User: The target is a type II toxin-antitoxin system prevent-host-death family antitoxin from Streptomyces.

Target sequence: METTSGSADDLRSGWSPVLTRVRLKAAHHVVTRHGHAAAVLVPAAWHAQAGGTVTDTITAETAVRGLSDLLDRAQGGEHVAVTHRGKPAAVAVPPEWHAQTTSSAPDDRADTTAQAVTDPT

Starting nanobody: QVQLQESGGGLVQPGGSLRLSCAASGFTLSDSANYWVRQAPEKGLEWVSTIYAGSDTAYYKDSVKGRFTVSRDNAKNTLYLQMNSLKPEDAAQYYCAAPVRIHGKPEYYRGQGTQVTVSS

The predicted pose of the binder on its target:
């Protein structure tokens, strides 16, 4: 797993290369704000296999225009899918979720994350 | 009121096929990501597949790739899981799930499940 890091400002100016690396090279990209991790951009396929669940799906254009909002949502616990040409390419995830997920065995991650789904009966 | 209801489970021999249905009410399935998860006896919930909002793009657990296909009929507000080449390890209670926003917060809902049994 390749991991890269950059500030929110760097991401705004270098959005396309970063998204390409995540989408095509399966890189994970940590986005920082004020020196702290605010979100991680992960490959959509990896996110699904890791048992992640998203609450919204937005375009890459929307993501970059509203990058501060995207980072706020990730810091608030949301996972937001980002599309490339209408197909999910990356997911913005909370840094704490990413740290916990990458420190666990793949099969164990899927089982524990799925338990967040509840039956409202 | 938000509800999800699975159906289509049953008993099948190894190598057989089943099609599961998940009928949704109180929200639109295609506005959110939809999930199939399963639970075998004495095991936790296991992710099976994801289909994303507004698209046909789907991902599968490696052990079911090429055998299972998720799809959605938006007119019927129904999610499907076509399961082919079933194996004994696929036997489980299958649930569909989706996030729905209640008062601005996403809440995940699932149905009561449908049982798939694979035996010779």
């Amino acid at each position: 797993m390749e991991t890269t890091s950059g500030s929110a400002d760097d991401l705004r100016s270098g959005w396309s290369p970063v998204l390409t690396r995540v989408r095509l090279k399966a890189a994970h990209h940590v986005v920082t704000r004020h020196g702290h991790a605010a979100a991680v951009l992960v490959p959509a396929a990896w996110h699904a296999q890791a048992g992640g669940t998203v609450t919204d799906t937005i375009t890459a254009e929307t993501a970059v225009r509203g990058l501060s909002d995207l980072l706020d949502r990730a810091q608030g616990g949301e996972h937001v899918a980002v599309t490339h040409r209408g197909k999910p390419a990356a997911v913005a995830v909370p840094p704490e979720w990413h740290a916990q997920t990458t420190s666990s065995a793949p099969d164990d991650r899927a089982d524990t994350t799925a338990q967040a789904v509840t039956d409202p009966t | 009121q938000v509800q999800l209801q699975e159906s289509g489970g049953g008993l099948v021999q190894p190598g057989g096929s089943l099609r599961l249905s998940c009928a949704a009410s109180g929200f639109t399935l295609s506005d959110s990501a939809n999930y199939w998860v399963r639970q075998a006896p004495e095991k936790g919930l296991e992710w099976v597949s994801t289909i994303y909002a507004g698209s046909d793009t789907a991902y599968y657990k490696d052990s079911v790739k090429g055998r299972f296909t998720v799809s959605r009929d938006n007119a019927k507000n129904t999610l499907y899981l076509q399961m082919n080449s079933l194996k004994p390890e696929d036997a489980a209670q299958y649930y569909c799930a989706a996030p729905v926003r209640i008062h601005g917060k996403p809440e995940y809902y699932r149905g009561q499940g449908t049982q798939v049994t694979v035996s010779s």

Expert: Every structure and binding outcome discussed here is a computational prediction, not a measurement.

User: Numbering each chain sequentially, what do the binder replacements A53G and Y108F do?

Expert: The pair is predicted to be harmless but no help, so the start remains the current lead. In CDR3, Phe108 loses the tyrosine's hydrogen bonds to target Thr53, keeps its packing against Thr53 and Val117, and adds Thr55. In CDR2, Gly53 only grazes the target. Binder Ala33 gains contact with target Val54, while binder Tyr35 loses its packing with Thr53.

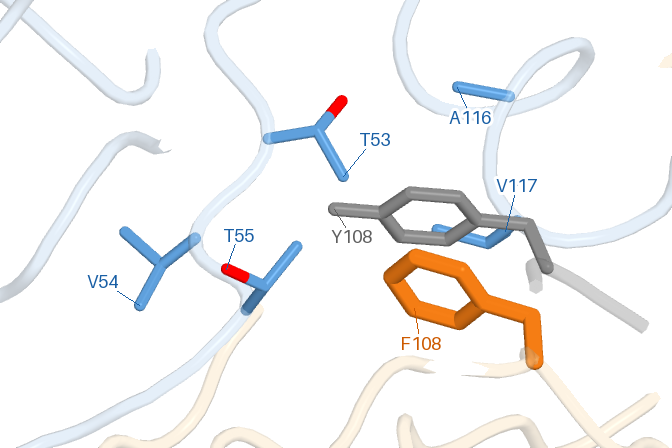
Y108F near target Thr53, Thr55 and Val117, with the old side chain gray, the new one orange and target residues blue. Dashes in these pictures mark polar contacts in a single prediction; only those that persist from model to model count as bonds in the text.

User: What about Y108L?

Expert: It underperforms in silico and is dropped. Leucine lacks the hydroxyl available for bonding to target Thr53, but so does phenylalanine. With no reliable bound model, the cause is unclear.

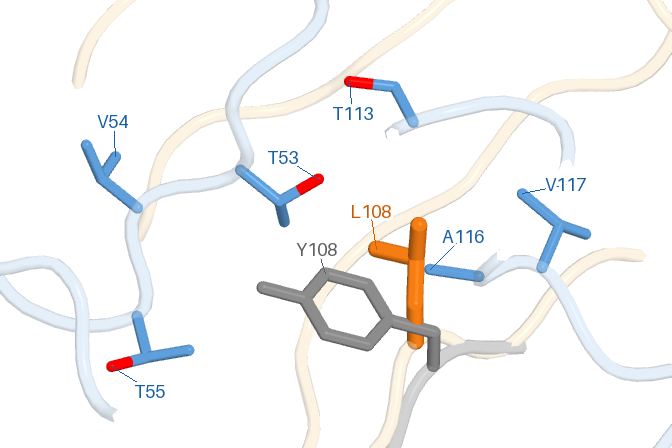
Y108L beside target Thr53, Ala116 and Val117.

User: And Y108I?

Expert: Affinity is expected to stay about the same, and the current lead stands. Ile108 gives up the hydrogen bonds but rests against target Thr53, Ala116 and Val117. Binder Trp47 gains a backbone hydrogen bond to target Asp111, and binder Pro106 meets target Glu78, perhaps offsetting the loss.

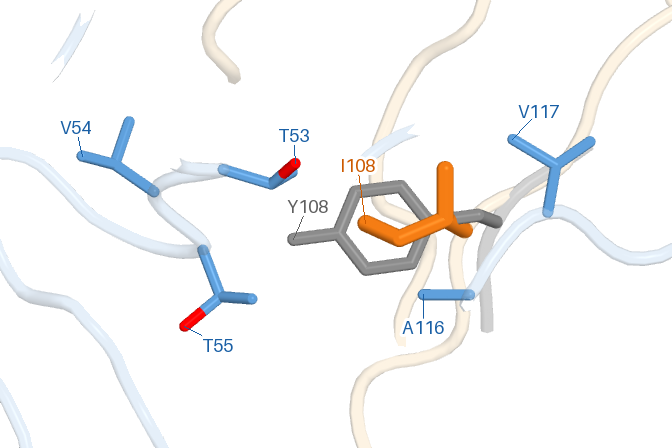
Y108I among target Thr53, Ala116 and Val117.

User: How does A53P fare?

Expert: This replacement is predicted to be harmful and is set aside. Binder Ala53 only brushes target Thr57, and the variant cannot be placed with confidence. Proline restricts the backbone, but the contacts do not explain the result.

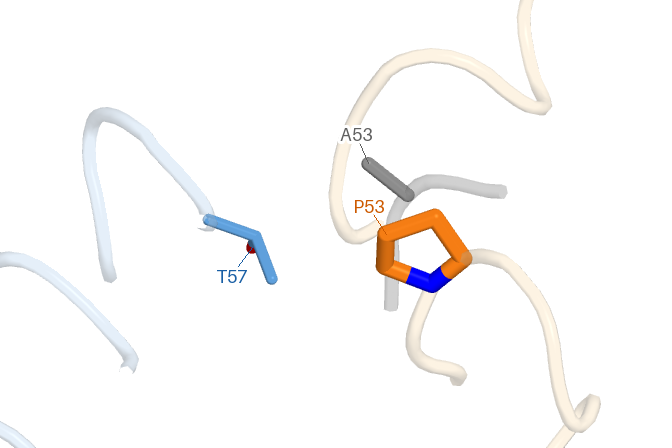
A53P next to target Thr57.

User: What if A53P and Y108I are combined?

Expert: Together they outperform the start in silico by a wide margin and become the current lead. Binder Pro53 now sits against target Thr57, and Ile108 against target Thr53. Binder Tyr59 and Pro106 pick up target Pro88 and Glu78, respectively, while binder Tyr52 and Ala97 lose Val54 and Val117. Neither replacement helps alone, so the gain belongs to the pair. Possibly a stiffer CDR2 and a smaller side chain in CDR3 favor the same seating on the target.

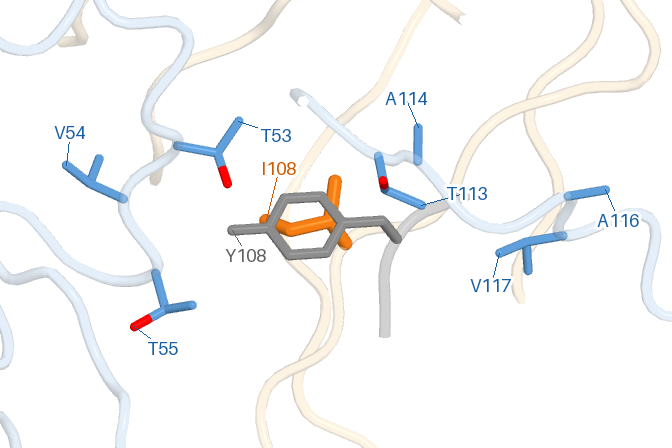
Y108I with target Thr53, Thr55, Ala116 and Val117.

User: What does P106V do on that background?

Expert: It is expected to reduce affinity sharply, so proline stays. Binder Pro106 lies against target Thr55 and Glu78, whereas the valine variant has no dependable placement. Valine is also small and nonpolar, which suggests that the ring's shape or its hold on the CDR3 backbone matters.

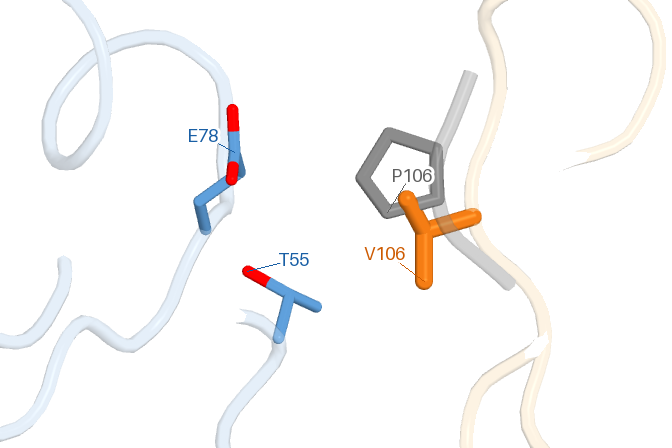
P106V beside target Thr55 and Glu78.

User: And T57D in the binder?

Expert: It underperforms badly in silico and is discarded. Binder Thr57 leans on target Pro88, and no convincing complex emerges with aspartate. A charged group may be a poor partner for that nonpolar ring, even with target Lys87 nearby.

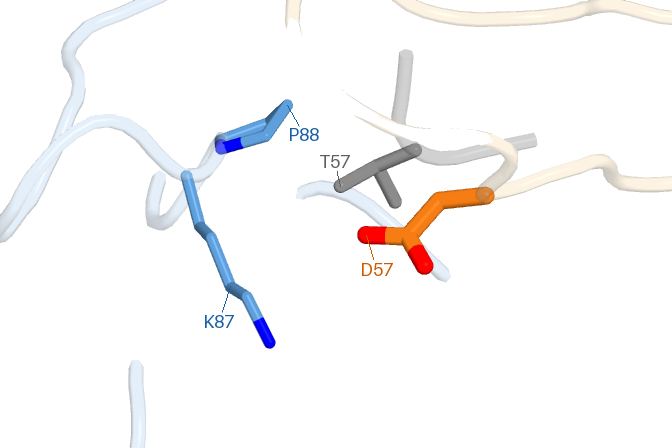
Binder T57D near target Lys87 and Pro88.

User: What comes of Y109H?

Expert: It is expected to enhance affinity and joins the current lead. This CDR3 position is peripheral: tyrosine skims target Val117, and histidine skims Thr118. Elsewhere, binder Tyr52 regains target Val54 and binder Gln112 reaches target Pro120, so the benefit may be indirect.

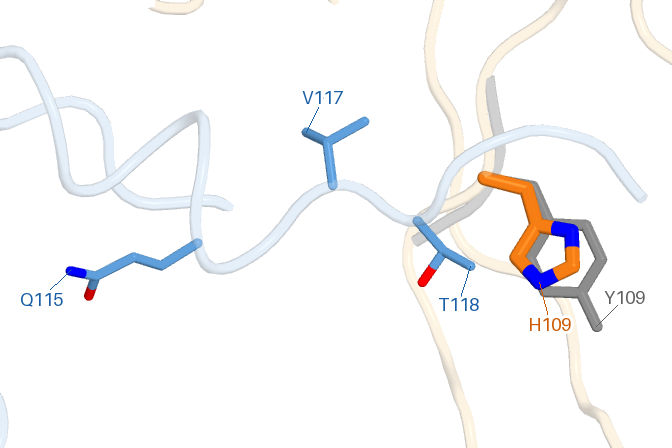
Y109H near target Gln115, Val117 and Thr118.

User: How does I108T compare?

Expert: It is predicted to be very harmful, and isoleucine is retained. In the current lead, Ile108 nestles against target Thr53 and Val117 and makes backbone hydrogen bonds with Thr118. The variant yields no trustworthy complex. Threonine branches like isoleucine but is smaller and polar, so it probably offers too little nonpolar surface.

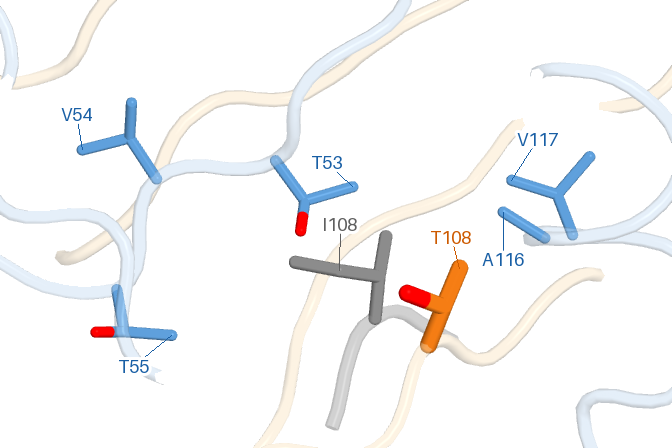
I108T beside target Thr53, Ala116 and Val117.

User: What about Y52L in CDR2?

Expert: A large reduction in affinity is expected, so Tyr52 stays. It spans a nonpolar patch formed by target Val54, Ala81 and Pro88. The leucine variant cannot be positioned reliably, suggesting that the patch needs the reach or flat face of the ring as well as hydrophobicity.

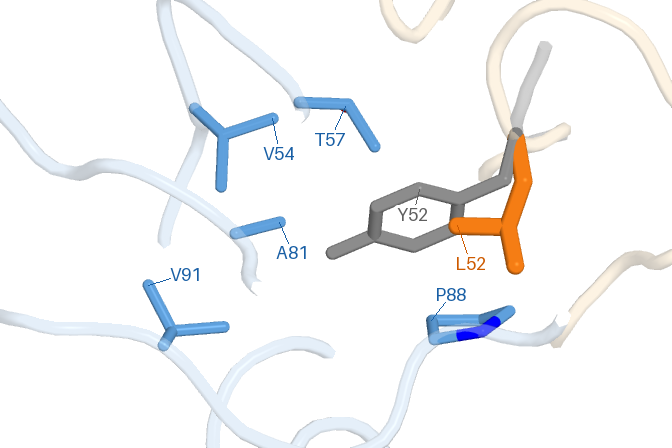
Y52L overlaid on the earlier design's pose, with target Val54, Ala81 and Pro88.

User: And a trial of P53T with S55Y?

Expert: The pair greatly underperforms the current lead in silico, and neither is kept. Beforehand, binder Pro53 contacts target Thr57 and binder Ser55 hydrogen-bonds to the backbone of target Gly86. Afterward, the binding arrangement is uncertain. A looser loop or crowding by tyrosine could be responsible, but this trial cannot separate them.

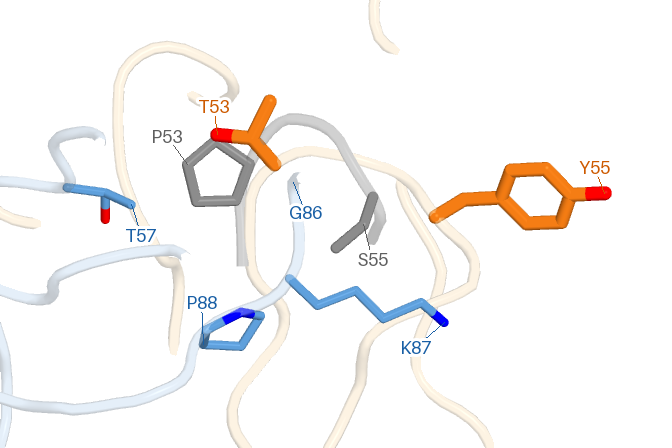
P53T and S55Y overlaid on the earlier design's pose, with target Thr57, Gly86 and Lys87.

User: What happens with binder T57I?

Expert: It is predicted to be strongly harmful and is not adopted. Isoleucine still touches target Pro88, and binder Ala97 gains target Val117, but binder Val37 and Tyr52 lose target Thr113 and Val54, respectively. The larger side chain may shift the wider interface while preserving its own contact.

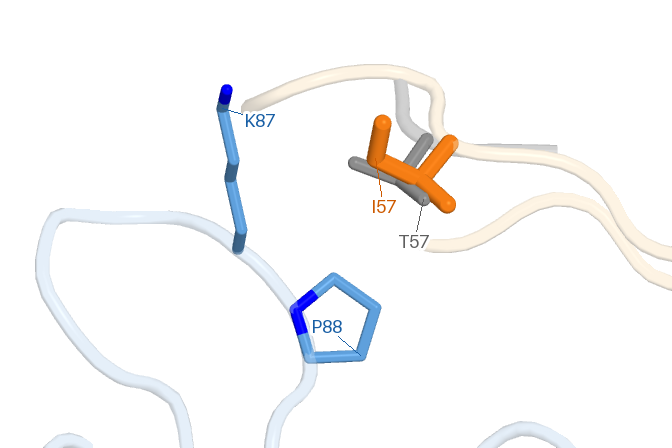
Binder T57I beside target Lys87 and Pro88.

User: And A58T?

Expert: This one is predicted to be helpful and is carried into the current lead. Neither alanine nor threonine makes a lasting target contact at this CDR2 position. However, binder Ser55 now meets target Lys87 and binder Ala97 meets target Val117, so threonine may act by adjusting the binder's own shape.

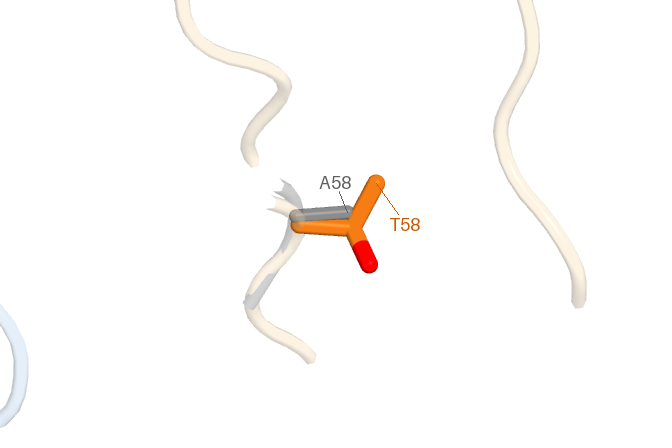
A58T, with no target residue close enough to be drawn.

User: How do Y52N and T57V do together?

Expert: They are expected to reduce affinity greatly, and both are dropped. Binder Tyr52 covers target Val54, Ala81 and Pro88, and binder Thr57 also touches Pro88, but the variant has no credible bound model. Losing the aromatic ring is a plausible cause, as with Y52L, though valine's share is unknown.

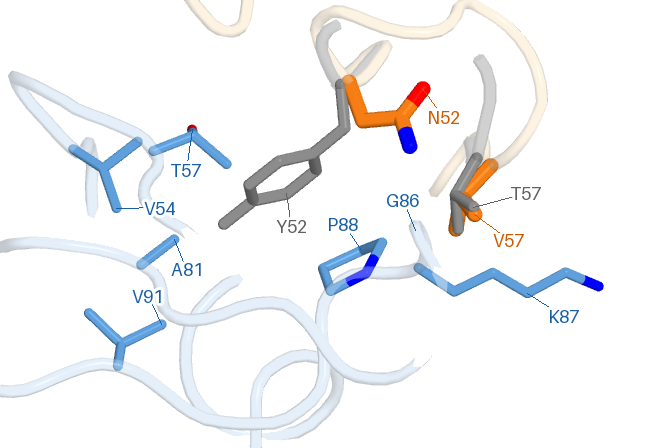
Y52N and T57V overlaid on the earlier design's pose, with target Val54, Ala81 and Pro88.

User: What about T57D with I108W?

Expert: In silico they underperform by a long way, leaving the current lead unchanged. Binder Asp57 keeps contact with target Pro88 and forms a salt bridge with Lys87, while binder Arg101 forms one with target Glu78. Trp108 touches target Thr53, Thr55 and Val117 but loses Ala116 and the backbone hydrogen bonds to Thr118. Some framework contacts disappear too. The new charge pairs apparently cannot compensate, although tryptophan cannot be singled out, since T57D alone is also predicted to be harmful.

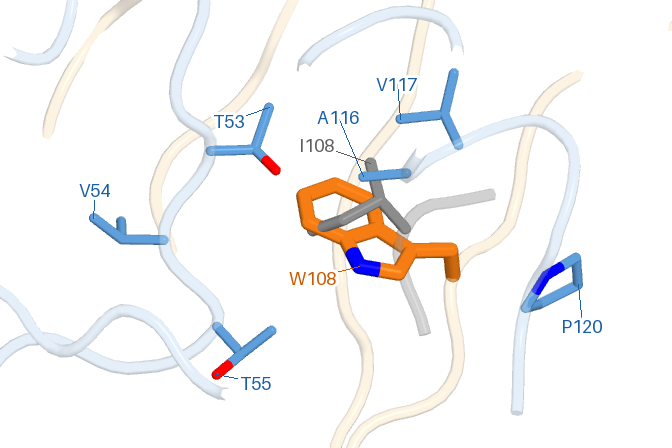
I108W among target Thr53, Thr55, Ala116 and Val117.

User: Which design is best overall, and what does this target want?

Expert: The best carries A53P, A58T, Y108I and Y109H. It far outperforms the start in silico, with a confidently predicted interface.

Its sequence: QVQLQESGGGLVQPGGSLRLSCAASGFTLSDSANYWVRQAPEKGLEWVSTIYPGSDTTYYKDSVKGRFTVSRDNAKNTLYLQMNSLKPEDAAQYYCAAPVRIHGKPEIHRGQGTQVTVSS

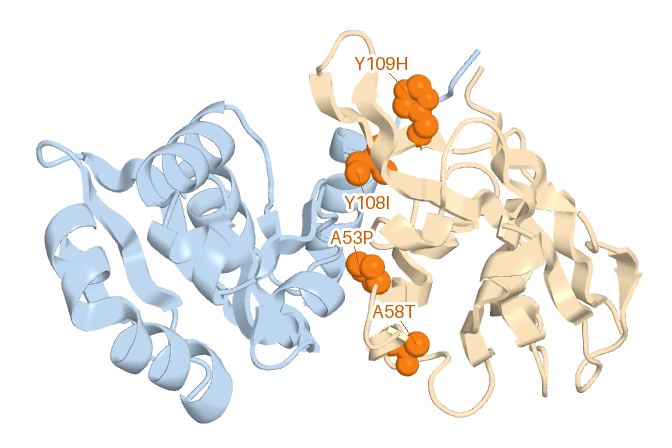
The whole final complex, with the target pale blue, the binder pale orange and side chains that differ from the start as orange spheres.

The predictions favor broad, largely nonpolar packing supported by hydrogen bonds to the target's backbone. In CDR2, that means aromatic Tyr52 over target Val54, Ala81 and Pro88, small Ser55 beside target Gly86, and compact, uncharged Thr57 against target Pro88. In CDR3, they favor Pro106 against target Thr55 and Glu78, and Ile108 against target Thr53, Ala116 and Val117, with its backbone bonded to Thr118. Isoleucine's advantage appears when paired with binder Pro53. Binder Thr58 and His109 seem to help indirectly.

Binder Tyr35, Val37, Leu45, Trp47, Tyr59 and Arg110 supply much of the remaining interface, though no trial varies them. The predictions argue against leucine at binder position 52, aspartate or isoleucine at 57, valine at 106, and threonine or leucine at 108.